# Fitting a helical minibinder to a Bifidobacterium LysR-type regulator

A protein surface that mixes greasy side chains with charges and exposed backbone poses an awkward problem: a binder has to cover the nonpolar parts while making up for the water it strips from the polar ones. The site on our target, a LysR-type transcriptional regulator from Bifidobacterium, is such a mixture, spread over loops, strands and helices.

The target sequence is: MDLHTLRNFLAVAQEGGISAAADVLRISQPALSRQMRDLEKELDTTLFIRGNRSRMTELTAEGMVFQRRAREIVELADRAYAEMHQGDTIEGTVHIAAAQTVAMRTVGRAAGRVRTRHPGITFDLYDGYGPDNTERLANGLADFAILVQPVDMSRFDYLPLPEHDVAGVLMPEDDPLTRYDAISADMLRNLPLFIAKGSAQRHDFAGWLPADAQSAPNIVGTMNLAYNVSCFVKEGCGYALGLAGLVDASEGSGLAFRPLEPPSYTNLCIAWRSGRTLTAASQAFLDELRNVIAQE

The starting design, an 80-residue minibinder, is: SEILRRLERLYRKLFEEGDIRGFFGEAKQAFNDIQPYYNPDESPEDKEIWKLIGNFFYAAYNGDREKAEEYLRKLRERLG

Backbone model:
Amino acid sequence: MDLHTLRNFLAVAQEGGISAAADVLRISQPALSRQMRDLEKELDTTLFIRGNRSRMTELTAEGMVFQRRAREIVELADRAYAEMHQGDTIEGTVHIAAAQTVAMRTVGRAAGRVRTRHPGITFDLYDGYGPDNTERLANGLADFAILVQPVDMSRFDYLPLPEHDVAGVLMPEDDPLTRYDAISADMLRNLPLFIAKGSAQRHDFAGWLPADAQSAPNIVGTMNLAYNVSCFVKEGCGYALGLAGLVDASEGSGLAFRPLEPPSYTNLCIAWRSGRTLTAASQAFLDELRNVIAQE
Amino acid sequence: SEILRRLERLYRKLFEEGDIRGFFGEAKQAFNDIQPYYNPDESPEDKEIWKLIGNFFYAAYNGDREKAEEYLRKLRERLG
Repeated sequence: MDLHTLRNFLAVAQEGGISAAADVLRISQPALSRQMRDLEKELDTTLFIRGNRSRMTELTAEGMVFQRRAREIVELADRAYAEMHQGDTIEGTVHIAAAQTVAMRTVGRAAGRVRTRHPGITFDLYDGYGPDNTERLANGLADFAILVQPVDMSRFDYLPLPEHDVAGVLMPEDDPLTRYDAISADMLRNLPLFIAKGSAQRHDFAGWLPADAQSAPNIVGTMNLAYNVSCFVKEGCGYALGLAGLVDASEGSGLAFRPLEPPSYTNLCIAWRSGRTLTAASQAFLDELRNVIAQE
Repeated sequence: SEILRRLERLYRKLFEEGDIRGFFGEAKQAFNDIQPYYNPDESPEDKEIWKLIGNFFYAAYNGDREKAEEYLRKLRERLG
């Protein structure tokens, strides 16, 4: 296994097939196909679901993990070369998995600054819910995850982010509950409610929502994206337990947001796998993020 | 030792008394109150103690009584 083979594997994965990758790489399809078969043989695993030339090539689960590792290896090799030549720009993609959160404002500022210094750094954002984001980080499909504290410190290092999320209720702008400054759990008794997928567990709601069936709201759906559920709320489908600042709830928007009573907030961090060398692009981003946080 | 007593009270609220609401109502503030006292960048010992504390909260938040109790035991050895 060599860097040339890893670069060619990444091209096949990116282009979605041998034919397209061979064109970009300017090599023959038979040569590229053999390189990929030899790689799978060396690894004793299947990286591609389809070897069929008439359809797009998809990665197996192992292929997706290997794609991530191959990018890390190639980027580390490129960083080592650049360090020998001083002044070379850093390139590569930083993969970030996150739920929707106002804490992304600081992350975005750091990304803007790092791109000014290193225009070759790009970002891949995955919007998911917490357990998904944690798994992507643990499996190496993401370099960083934006997570609710506390995190599993046996697996991850982390950096606290300065923003916090404020939990509350999203409702139609003219809803009767808008007369209150804050919403208690009793006010939602028997009302139709959307909650975040898996939200009963950890941080924002596991003491606020009543446990017994007669006190419980009528759960009519689950969600993981604030904008999408806001479209349901605007049409009168129910209320949504969410976070402040993720959708426009200003006067005239059709929506209103009220914080919880008692107040509930969530502290965020950016996390990465402990004991692993970050790629050059990821390290440059993390360094800039530390600088941005320190200036506040 | 004040930190240890606070964590032990949180453990009892959750796992012995079944007071889920009382636990979550206090746990976030307790985590935020304790975190600034440990500076892992300046002290390897602070890093190790904070890992135990953070992992106690993580285990408790996930309802893992055995792990939470294990982390408290280790914390008693270091802080008691």

The binder meets the site with its second and third helices, and each mutant is made from the best design so far. Every structure and binding outcome here is predicted by computation, not measured.

## 1. I20V

Binder Ile20, in helix 2, only grazes target Ala206. Shortening it to valine is predicted to be tolerated, with no real gain, so isoleucine stays. Valine rests more fully against that alanine, but the two branched, nonpolar side chains seem to do much the same job.

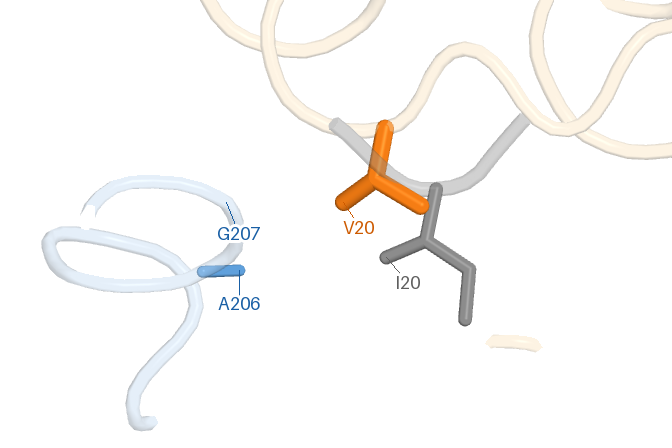
I20V beside target Ala206 and Gly207, with the old side chain gray, the new one orange and target residues blue. Here and below, any dashes link polar atoms that lie close in one sampled model; a bond that most other predictions lack is treated as absent in the text.

## 2. N55Q and F57M

In binder helix 3, Asn55 lies against target Met153 and hydrogen-bonds to its backbone, while binder Phe57 touches target Pro150. The pair of swaps is predicted to be damaging and is dropped. Both new side chains still touch their partners, but the backbone hydrogen bond is gone. Glutamine's extra methylene may carry its amide out of position, although losing the aromatic ring could also be responsible.

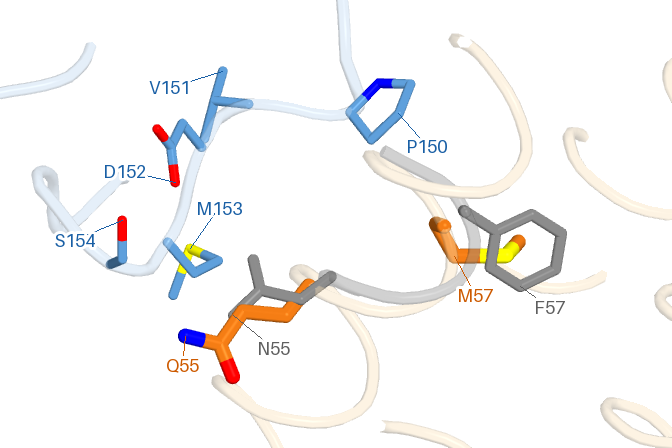
N55Q and F57M with target Pro150 through Ser154.

## 3. Q35S

Binder Gln35 reaches from helix 2 to hydrogen-bond with target Gln149 and Tyr158. Serine here is predicted to be strongly advantageous, and this mutant becomes the best design so far.

The serine gives up those bonds and merely brushes target Gln149, but contacts change elsewhere. Binder Arg21 now meets target Ala211, binder Lys28 lies against target Thr266, and the hydrogen bond to the backbone of target Tyr265 passes from binder Lys28 to binder Asn32. The shorter side chain probably lets the helix settle more comfortably. A hydrogen bond can be a poor bargain if the group making it keeps its neighbours from fitting.

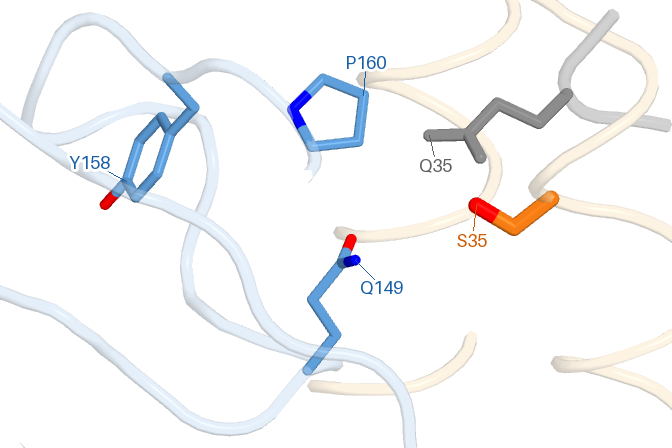
Q35S with target Gln149, Tyr158 and Pro160.

## 4. K28Q

At this point binder Lys28, in helix 2, hydrogen-bonds to target Ser264 and leans on target Thr266. The swap to glutamine is predicted to be severely damaging, so lysine remains. Glutamine makes only glancing contact with target Gln149 and the strand from Tyr265 to Asn267. Binder Asn32 also loses its packing with target Tyr265, as does binder Trp50 with target Leu159. Lysine's reach probably matters, and so may its charge, with target Asp204 nearby.

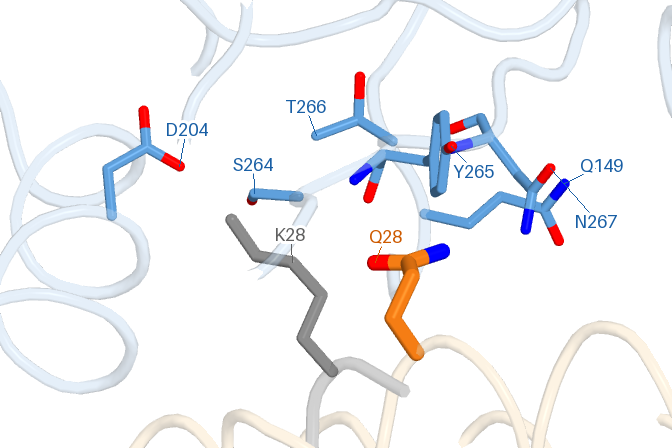
K28Q with target Gln149, Asp204 and Ser264 through Asn267.

## 5. W50F

Binder Trp50, in helix 3, spreads across target Met153, Tyr158, Leu159 and Pro160. Phenylalanine is predicted to be damaging and is not kept. The smaller ring covers most of this patch but misses target Leu159, suggesting that the breadth of the indole counts. A new hydrogen bond from binder Arg21 to the backbone of target Pro210 and a salt bridge from binder Lys47 to target Asp157 do not compensate.

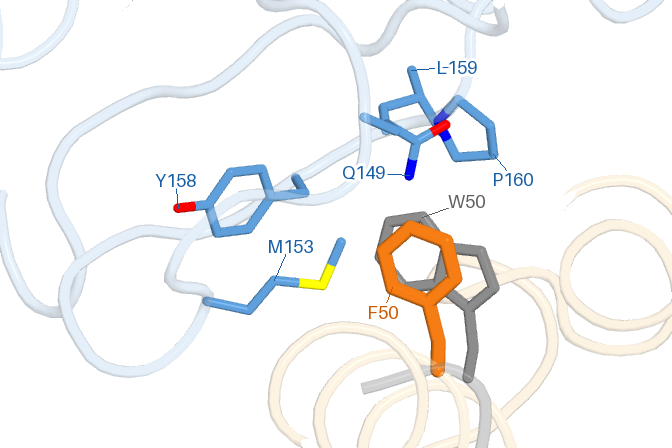
W50F with target Gln149, Met153, Tyr158, Leu159 and Pro160.

## 6. W50R

The same binder tryptophan, on its largely nonpolar patch, now becomes arginine. This is predicted to be heavily damaging, and tryptophan stays. Arginine scarcely reaches target Tyr158, and the binder shifts. It picks up other contacts, but binder Arg21 leaves target Ala211 and binder Asn32 leaves target Tyr265. A flexible, charged side chain is presumably a poor cover for this greasy surface.

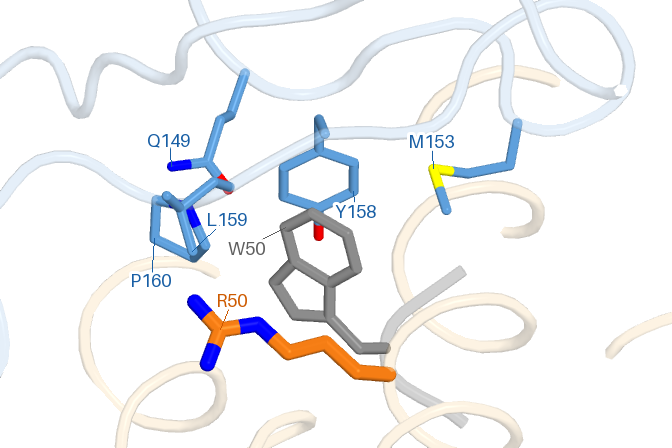
W50R with target Gln149, Met153, Tyr158, Leu159 and Pro160.

## 7. D41E

Binder Asp41, in the loop between helices 2 and 3, forms a salt bridge with target Arg290. Lengthening it to glutamate is predicted to be advantageous, and the swap joins Q35S in the best design so far. Glutamate keeps the bridge and also nestles against target Leu159 and Arg290. The added methylene likely supplies some packing without sacrificing the charge pair.

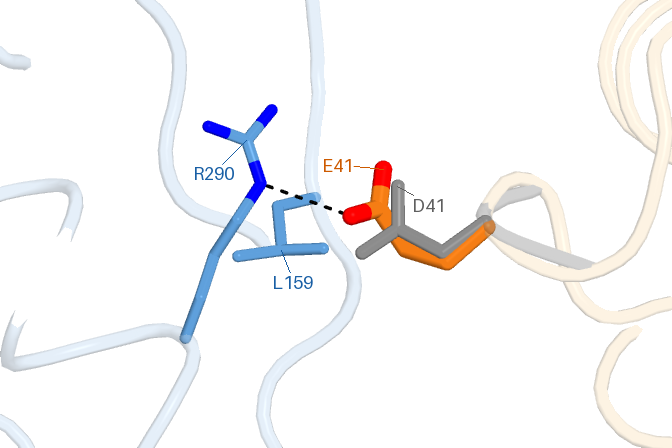
D41E with target Leu159 and Arg290.

## 8. D33E

Binder Asp33, in helix 2, has no lasting contact with the target. Here the same lengthening is predicted to be neutral, and it is left behind. Glutamate finds no partner either, so its extra reach apparently has nothing to act on.

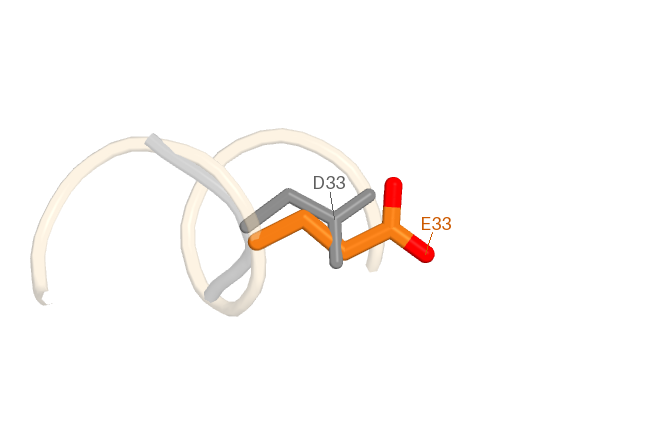
D33E, with no target residue close enough to be drawn.

## 9. Y58F

Binder Tyr58, in helix 3, lies along target Pro150, Val151 and Asp152. Removing its hydroxyl is predicted to be tolerated without benefit, so tyrosine is retained. Phenylalanine touches the same stretch of loop, which suggests that the ring does the work.

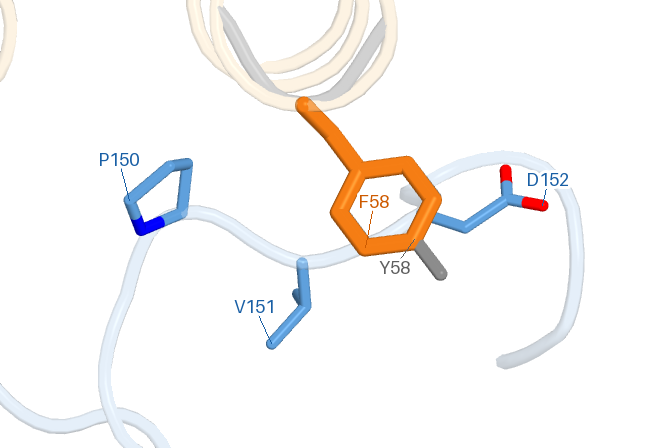
Y58F with target Pro150, Val151 and Asp152, the old binder overlaid on the new pose.

## 10. G25A and E42K

Binder Gly25, in helix 2, skims target Ala206 and Gly207, while Glu42 in the binder's loop has no regular partner on the target. Together the swaps are predicted to be neutral, and the mutant is set aside. Alanine only brushes target Gly207, and lysine stays clear of the target, which may be why even a charge reversal passes unnoticed.

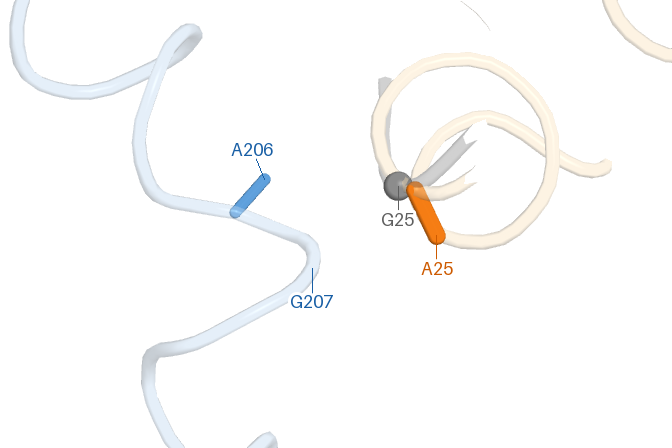
G25A with target Ala206 and Gly207.

## 11. N55Y

Binder Asn55, which touches target Met153 and bonds to its backbone, becomes tyrosine. The swap is predicted to be severely damaging and is discarded. The binder can no longer be placed reliably, so there are no new contacts to interpret. Plausibly, a bulky ring cannot fit where a short amide approaches the backbone so closely.

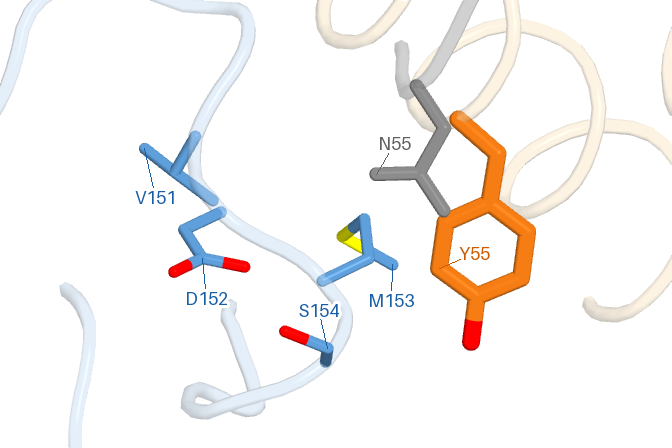
N55Y with target Val151 through Ser154.

## 12. F24Y

Binder Phe24, in helix 2, rests on target His203 and Ala206. An added hydroxyl is predicted to be tolerated, leaving the best design so far unchanged. Tyrosine keeps the histidine contact and loses the alanine one, so the latter may contribute little.

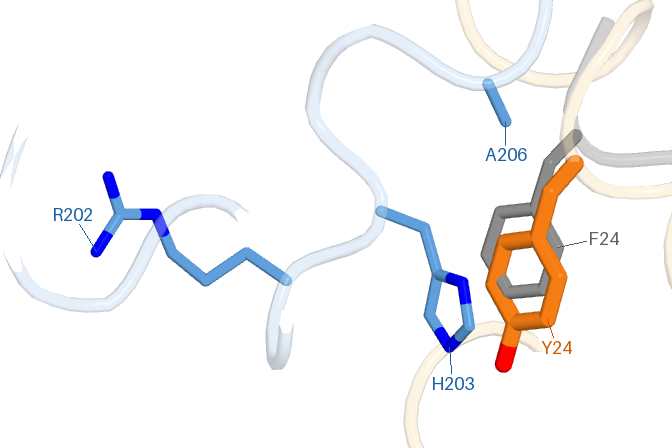
F24Y with target Arg202, His203 and Ala206.

## 13. F31L

Binder Phe31, in helix 2, sits against target Gln149 and Pro150. Leucine is predicted to be strongly damaging, so the ring stays. Leucine touches the glutamine but loses the proline, and the binder moves. Binder Lys28 gains contacts with target Tyr265 and Asn267, while binder Asn32 loses its hydrogen bonds to both and binder Arg21 parts from target Ala211. Aromatic faces stack well on proline, and this one may help set the binder's orientation.

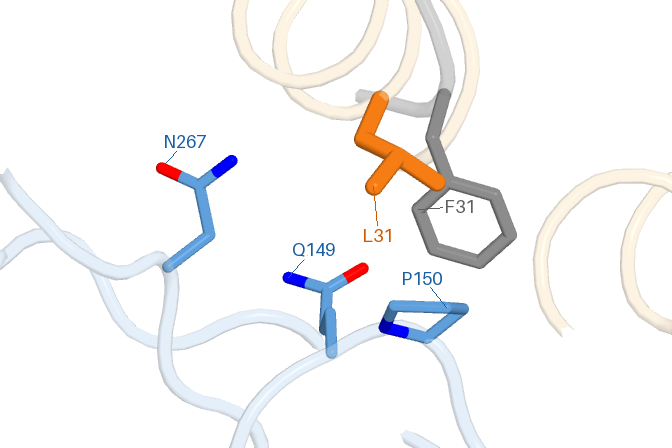
F31L with target Gln149, Pro150 and Asn267, the old binder overlaid on the new pose.

## 14. E41S and N55Q

Binder Glu41 pairs with target Arg290 and touches target Leu159, while binder Asn55 bonds to the backbone of target Met153. Swapping both is predicted to be severely damaging, and neither change is kept. No dependable arrangement of the complex emerges. Serine cannot form the salt bridge, and glutamine lacked the backbone bond in mutant 2, so both anchors may be lost, though their shares cannot be separated.

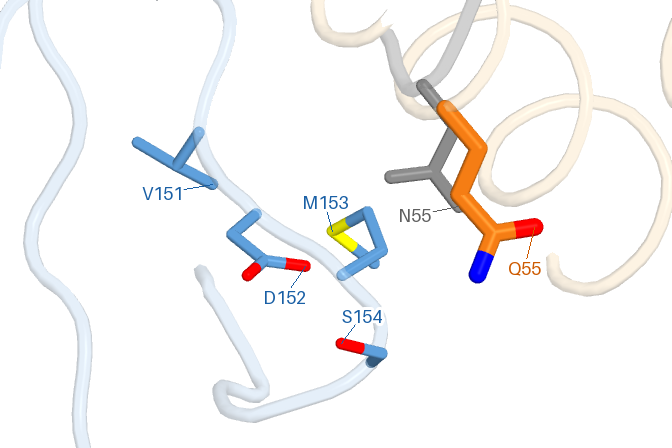
N55Q with target Val151 through Ser154.

## 15. G25A and Y37R

In binder helix 2, Gly25 lightly touches target Ala206 and Gly207, and binder Tyr37 makes no consistent target contact. This pair is predicted to be advantageous, and both swaps are carried forward.

Alanine now sits against target Gly207, while the arginine remains without a target partner. Binder Lys28 gains packing and a salt bridge with target Asp204, and binder Tyr61 moves from target Pro150 to target Ala200. Alanine might fill a small gap or steady the helix, but it brought no gain alongside E42K. Neither swap can take the credit alone, and the contacts do not explain what arginine adds.

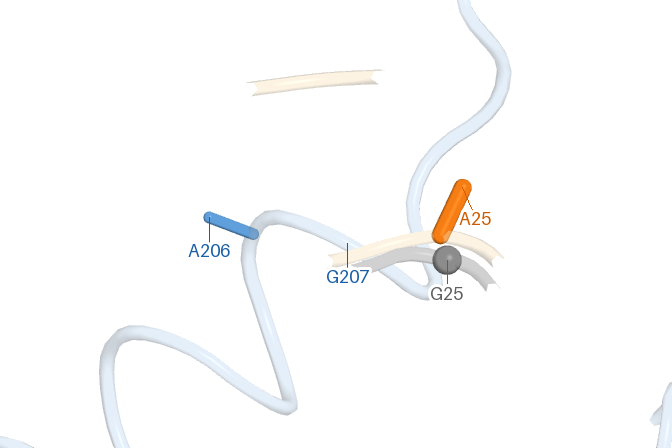
G25A with target Ala206 and Gly207.

## The final design

The overall best design carries G25A, Q35S, Y37R and D41E. Together they are predicted to be strongly advantageous over the start, and the interface is modelled with confidence.

Its sequence is: SEILRRLERLYRKLFEEGDIRGFFAEAKQAFNDISPRYNPEESPEDKEIWKLIGNFFYAAYNGDREKAEEYLRKLRERLG

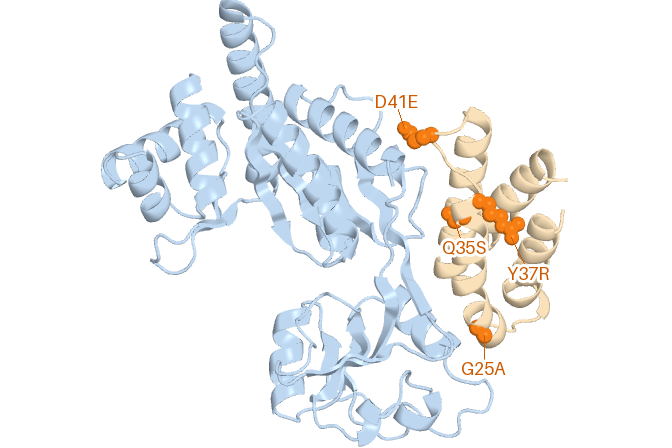
The whole final complex, with the target pale blue, the binder pale orange and side chains that differ from the start as orange spheres.

## What this target wants from a binder

The predictions favor aromatic cover for the nonpolar surface: a broad tryptophan at binder position 50, spanning target Met153 and Tyr158 through Pro160, and phenylalanine at binder position 31, against target Pro150. Binder Phe57 and Tyr58 line the same target loop, and either phenylalanine or tyrosine serves at binder positions 24 and 58.

Around these rings, they favor polar side chains of matched length. Binder Lys28 reaches target Asp204 and Thr266, binder Glu41 pairs with target Arg290, and the short binder Asn55 meets the backbone of target Met153. Binder Arg21, Asn32 and Tyr61 add hydrogen bonds, though no swap tests them. A small serine is preferred to glutamine at binder position 35, while binder Ala25 and Arg37 are supported only as a pair.

On the binder, the predictions argue against shrinking or charging Trp50, trading the Phe31 ring for leucine, replacing Lys28 with a shorter neutral amide, and enlarging Asn55.